A nanobody against an SDR family oxidoreductase

The surface this nanobody covers is made of two helical stretches, a short strand and a bit of loop, with charged side chains scattered among nonpolar and aromatic ones. It belongs to an SDR family NAD(P)-dependent oxidoreductase from the Terrabacteria group, and the sequence used here may be just one domain of the protein.

Target: MVENKVVVITGASSGIGQATALRLAQGGAKVVLSARRVERLKEIVHQITEAGGSASYMGADATSMKDVQALADFAVHTYGTIDVWVNNAGLMPLSFLNTHI

Starting nanobody: QVQLQESGGGLVQAGGSLTLSCAVSGLTFDGYDMGWFRQAPGKEREFVAAIDLADGDTYYTDSVKGRFTISRDNAKNTVFLQMNSLKPEDTAVYYCAALYPGYGVTKYDVSDVAYWGQGTQVTVSS

Predicted starting complex, target first:
Amino acid sequence: MVENKVVVITGASSGIGQATALRLAQGGAKVVLSARRVERLKEIVHQITEAGGSASYMGADATSMKDVQALADFAVHTYGTIDVWVNNAGLMPLSFLNTHI
Amino acid sequence: QVQLQESGGGLVQAGGSLTLSCAVSGLTFDGYDMGWFRQAPGKEREFVAAIDLADGDTYYTDSVKGRFTISRDNAKNTVFLQMNSLKPEDTAVYYCAALYPGYGVTKYDVSDVAYWGQGTQVTVSS
């Protein structure tokens, strides 16, 4: 149910964030990854793209309204919309596709 | 407020060198790729160089490769363009730009720019 949906994921450099991004992209979602540091985000986007998915990344501090607005603007610039915003800043996985924990 | 302030422009003889600087404030500097564009008289603004935030990879338009070098100093929120072997056709207003990060793209156009600087004139005389 996520095919062609644009999903923004904050805190996306964690292992849980990576697994969530990969699962959503496999389901056909366009995934925008964000975290404070971008080096790991670029690697995750590369993995998704090599597998035929759609993803992009932007560095942002999720506690900064300025950064959150910039991230939203980036997602709209890149994919035209935002359908889902996943706040993955903690250890709780946020999953749109998967009702299993 | 976002400010990108260029400096270092001026008049230089062909074959000479200039270093442009861009001081960045009012944005999270490490959230953007950075670049330089230029606009010659009577022409549209064109991409010159960019530097990737994540890994420091650099990209250049063909006409400046081997002559121009972009770099960034994240501690000082500053971007540089070292211009060597300048030619009269490099005469333009040079603009610093904060770019949306390049996903799988090795060049940038004006639609990728989130914020522009005011511009600094570079004039190369023969």

All structures and effects on binding described here are computed, not measured.

On the target, one helix presents Val38, Lys42, Val45, His46 and Thr49, and the other Lys66, Asp67, Phe74 and His77. Tyr57 and Met58 lie on the strand, and Arg36 in the loop. The nanobody reaches them with its three binding loops, CDR1, CDR2 and CDR3, numbered here sequentially along the chain. Each candidate is made from the running best, initially the starting sequence, and compared with it.

The first candidate is P101W, in CDR3, where the binder's Pro101 rests against the target's Met58 and Phe74. It is predicted to bind much more weakly and is dropped. No reliable pose emerges, so new contacts cannot be read. Tryptophan may be too large for the space, and the loop may also miss proline's rigidity.

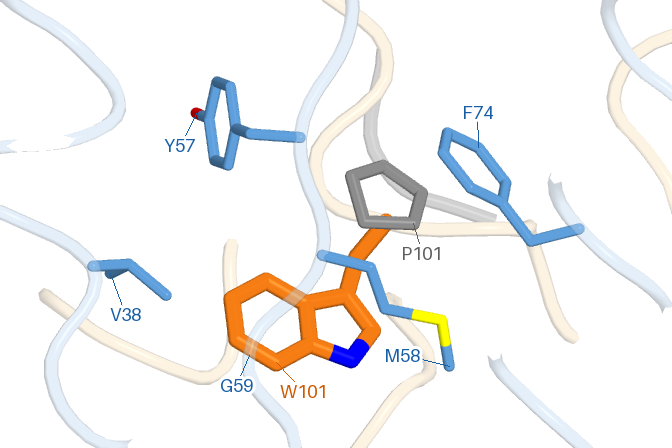
P101W, with the old side chain in gray, the new one in orange and the target's Val38, Tyr57, Met58, Gly59 and Phe74 in blue. Throughout, dashed lines are the polar contacts of just the one model drawn; only those that persist from model to model count as bonds in the text.

Further along CDR3, S111T adds a methyl group to a serine that only grazes the target's His77. The ranking is essentially unchanged, and the starting design stays. Threonine grazes His77 too, as might be expected at the rim of an interface.

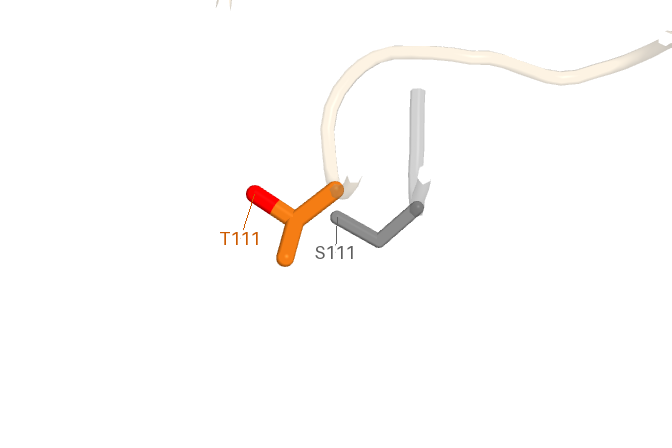
S111T, with no target residue close enough to be drawn.

Y100E puts glutamate in place of a CDR3 tyrosine that lies against the target's Phe74 and His77. The replacement is predicted to destabilize the complex severely. The nanobody can no longer be placed with confidence, but a flexible, charged side chain is plausibly a poor substitute for a ring covering two other rings.

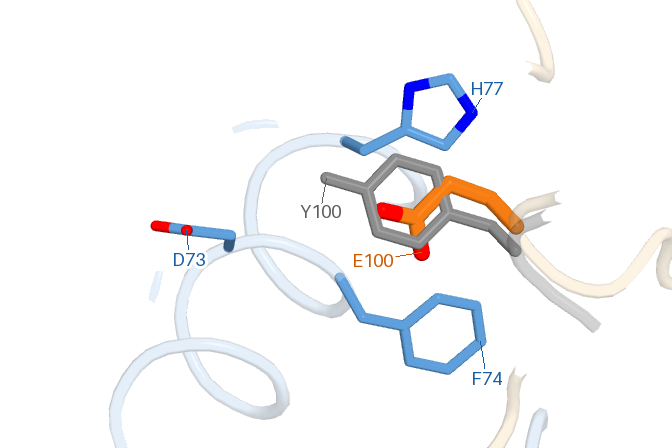
Y100E laid onto the earlier design's pose, beside the target's Asp73, Phe74 and His77.

Y103F removes the hydroxyl from the binder's Tyr103, a CDR3 residue that sits on the target's Val45 and Thr49. This candidate ranks worse. Its pose is uncertain, yet because the ring is retained, the result suggests that the hydroxyl itself is useful.

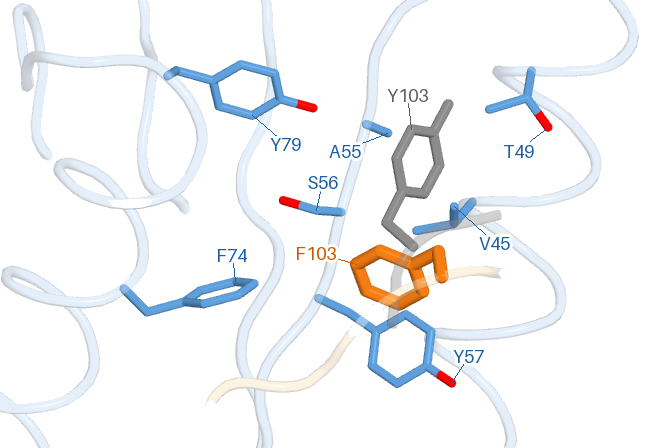
Y103F, with target residues including Val45, Thr49, Tyr57 and Phe74.

In CDR1, T28N replaces a threonine that hydrogen-bonds to the target's Asp67. Predicted binding is weaker, so threonine stays. There is no dependable structure to inspect. Asparagine can also donate a hydrogen bond, but its different reach and shape may suit this spot less well.

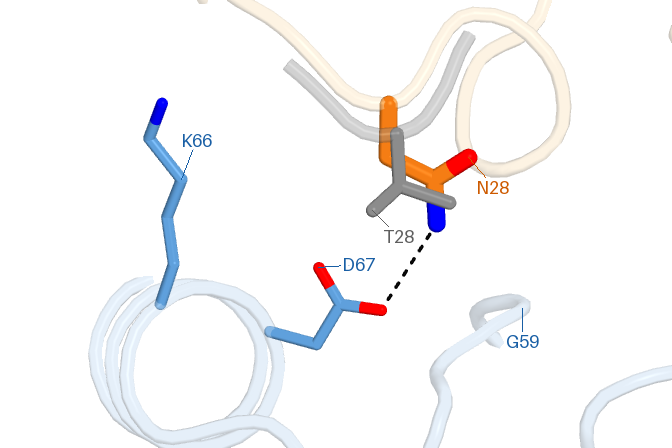
T28N, shown with the target's Gly59, Lys66 and Asp67.

S111Y puts a large aromatic side chain where the binder's Ser111 skims the target's His77. It ranks far worse and yields no trustworthy pose. Serine's faint contact does not explain a loss this large, though the added bulk may disturb CDR3.

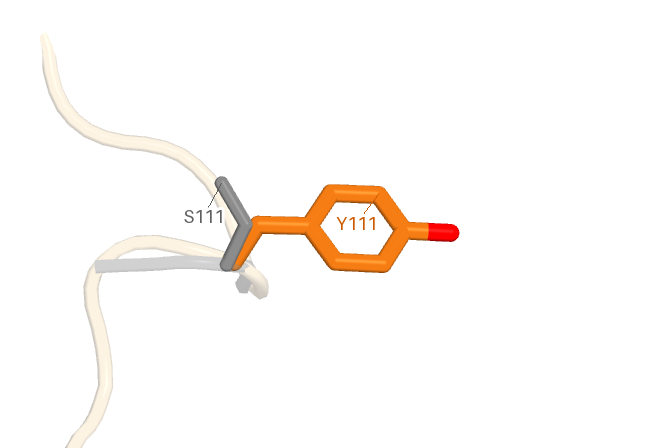
S111Y placed on the earlier design's pose, with no target residue near enough to show.

The next candidate combines G102K and S111T in CDR3. The binder's Gly102 has no consistent target contact, and Ser111 has only its brush with His77. The pair is predicted to bind more tightly, and both replacements enter the running best. Lys102 finds no steady partner and Thr111 remains at the fringe, so the contacts leave the gain unexplained. Since S111T alone was neutral, G102K is the likelier contributor, perhaps because losing a glycine restricts the loop's motion.

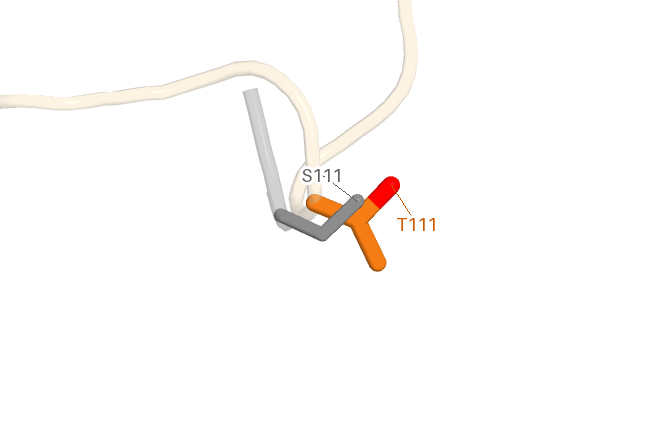
The S111T replacement from this pair, with no target residue within drawing range.

In CDR2, D52Y replaces an aspartate that forms a salt bridge with the target's Lys42. The complex is predicted to be much less stable, with no well-defined pose. Losing the negative charge opposite the lysine is a likely cause, and crowding by the ring may add to it.

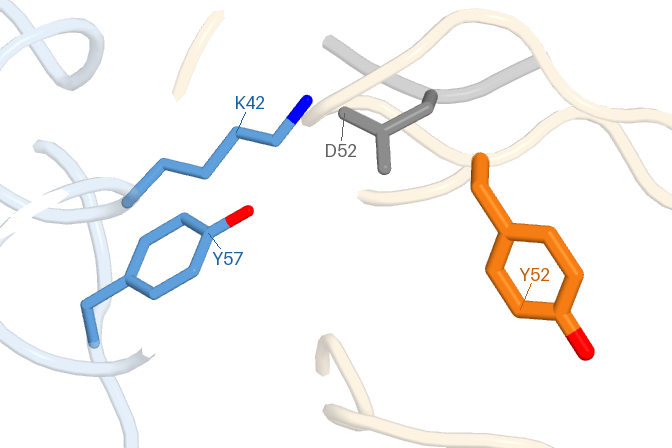
D52Y, with the target's Lys42 and Tyr57.

Next door, L53V shortens the binder's Leu53, which leans on the target's Val38. This one ranks better and is carried forward. Val53 leans on the same residue, so the contacts offer no clear reason. The compact, branched side chain may simply fit the loop more comfortably.

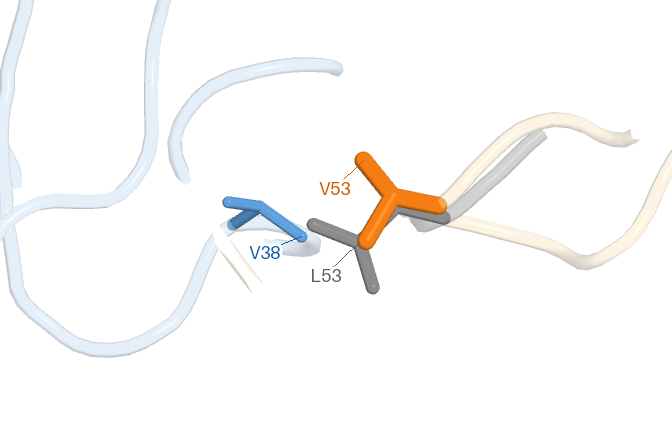
L53V beside the target's Val38.

Y103W enlarges the binder's Tyr103, which in the running best lies along the target's Lys42, Val45, His46 and Thr49 and hydrogen-bonds to His46. Predicted binding falls sharply. Tryptophan touches the same residues, but its hydrogen bond goes to Thr49. Together with the phenylalanine result, this suggests that the site favors tyrosine's particular shape and its hydroxyl within reach of His46.

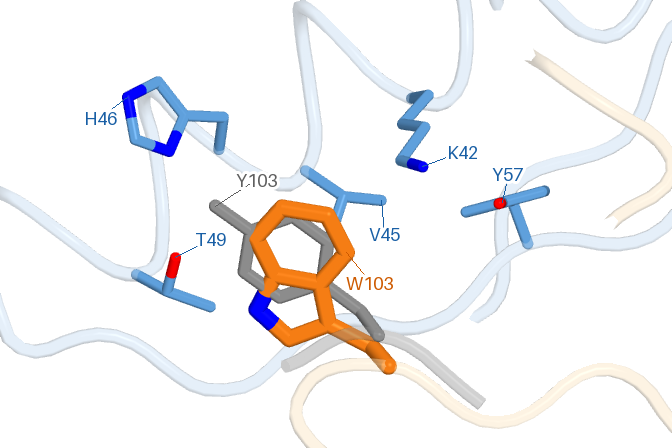
Y103W among the target's Lys42, Val45, His46, Thr49 and Tyr57.

P101Y and Y103V come together. Here the binder's Pro101 touches the target's Tyr57 and Phe74, while Tyr103 holds its place along the helix. The candidate ranks far worse. Tyr101 keeps Tyr57 but loses Phe74, and Val103 reaches only the target's Thr49 and Ser56, without the bond to His46. Both positions give up contacts, so either could be responsible.

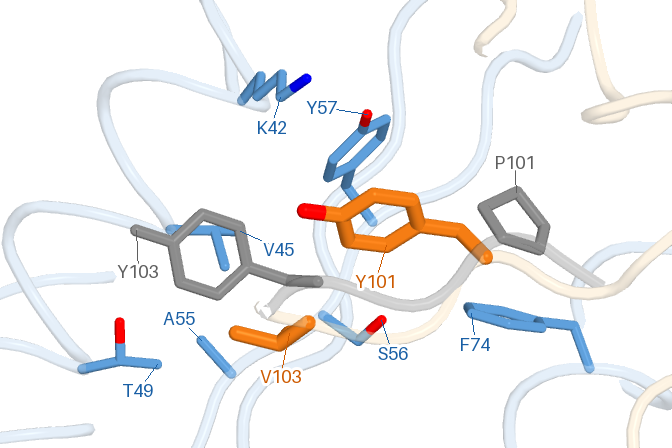
P101Y and Y103V, with target residues including Val45, Thr49, Ser56, Tyr57 and Phe74.

T111S returns the binder's Thr111, just in reach of the target's His77, to serine. Predicted binding holds about level, and the running best keeps threonine. Serine makes the same marginal contact, which strengthens the inference that G102K drove the earlier gain.

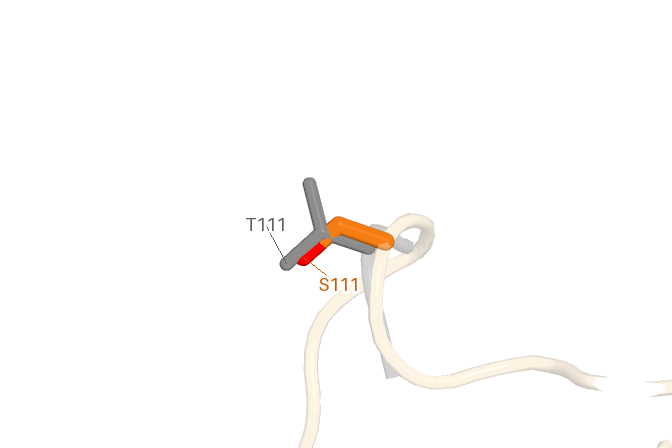
T111S, with no target residue close enough to appear.

Y32K and Y100D exchange two binder tyrosines for charged residues. Tyr32, in CDR1, covers the target's Met58, and Tyr100 covers Phe74 and His77. Together the replacements are predicted to destabilize the complex greatly, and the pose is unresolved. Their effects cannot be separated, but the outcome agrees with Y100E in suggesting that this patch prefers rings to charges.

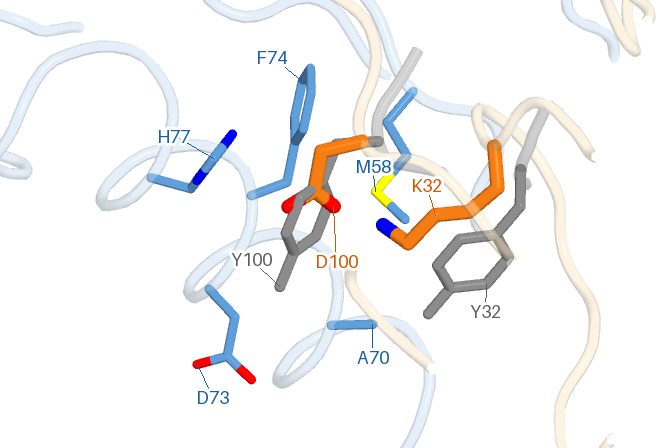
Y32K and Y100D laid onto the earlier design's pose, with the target's Met58, Ala70, Asp73, Phe74 and His77.

T28R puts arginine where the binder's Thr28 touches and hydrogen-bonds to the target's Asp67. It ranks about the same and is not adopted. Arg28 forms a salt bridge with Asp67, rests against it and the target's Ala60, and hydrogen-bonds to the backbone of Arg36. The cost of ordering a long side chain and stripping water from its charge may cancel what these contacts offer.

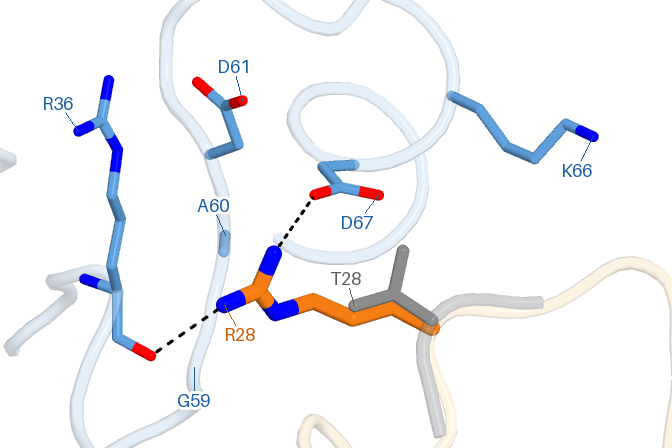
T28R, with target residues including Arg36, Ala60, Lys66 and Asp67.

Another CDR3 pair, Y103R and T111Q, replaces the tyrosine bonded to the target's His46 and the threonine near His77. Much weaker binding is predicted. Gln111 stays peripheral, while Arg103 contacts the target's Val45, Ser56 and Tyr57, hydrogen-bonding to the last and leaving Lys42, His46 and Thr49. That retreat from the helix is a plausible cause, although neither replacement is tested alone.

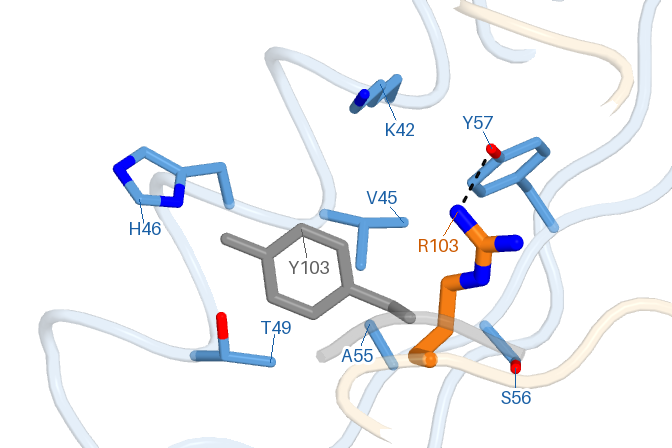
Y103R, with target residues including Lys42, Val45, His46, Thr49, Ser56 and Tyr57.

Back in CDR1, D30I replaces an aspartate that makes only glancing contact with the target's Val38 and Gly59. It is predicted to stabilize the complex and joins the running best. Ile30 settles against the target's Arg36, while the binder's Val53 loses its contact with Val38. Arginine has a hydrocarbon stretch beneath its charged tip, which may give isoleucine a useful surface.

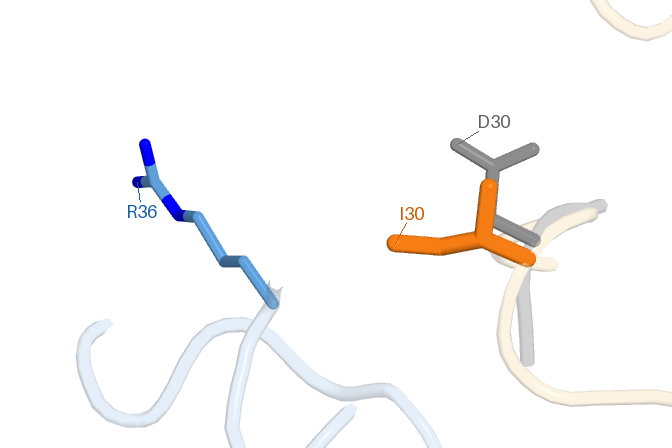
D30I next to the target's Arg36.

G31M and V105P change a CDR1 glycine that skims the target's Met58 and Gly59 and a CDR3 valine with no regular partner. The ranking hardly moves, and neither is kept. Met31 spreads over the target's Met58, Gly59, Ala60, Asp67 and Ala70, while Pro105 finds no lasting contact. The binder's Pro101 gains Tyr57 and Met58, and a backbone hydrogen bond links Thr111 to His77, but Ile30 loses Arg36. Gains and losses may balance, or one replacement may mask the other.

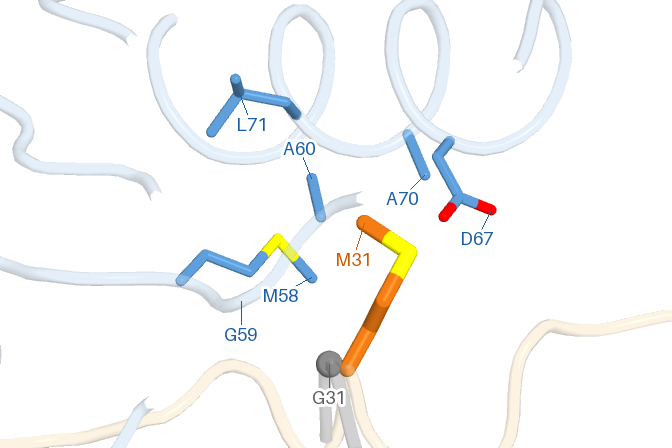
G31M, shown with the target's Met58, Gly59, Ala60, Asp67, Ala70 and Leu71.

The best design overall therefore carries D30I, L53V, G102K and S111T. It ranks far better than the start, and its interface is predicted with confidence.

Final nanobody: QVQLQESGGGLVQAGGSLTLSCAVSGLTFIGYDMGWFRQAPGKEREFVAAIDVADGDTYYTDSVKGRFTISRDNAKNTVFLQMNSLKPEDTAVYYCAALYPKYGVTKYDVTDVAYWGQGTQVTVSS

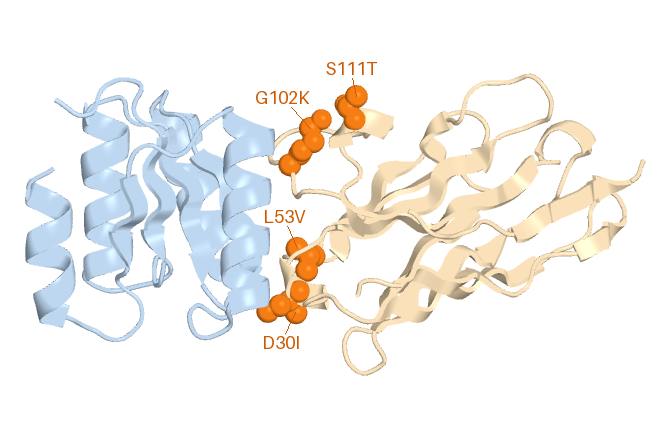
The whole final complex, with the target in pale blue, the nanobody in pale orange and the side chains that differ from the start as orange spheres.

The predictions favor a binder that keeps its rings against this target. At position 103 they call for tyrosine, lying along the helix and bonded to the target's His46, and even phenylalanine and tryptophan fall short. The binder's Tyr100 and compact Pro101 cover the target's Phe74, with Tyr100 also on His77. Tyr32 covers the target's Met58, though it is never tested alone.

Around that core, the favored design gathers Asp52, Asp55 and Asp57 about the target's Lys42, with Ala54 fitted alongside. Threonine or arginine at position 28 serves the target's Asp67 better than asparagine does. The predicted gains come at the edges, with isoleucine at 30, valine at 53 and probably lysine at 102. The predictions argue against charges in place of the interface tyrosines, against large rings at 52, 101 or 111, and against assuming that extra contacts alone make a better binder.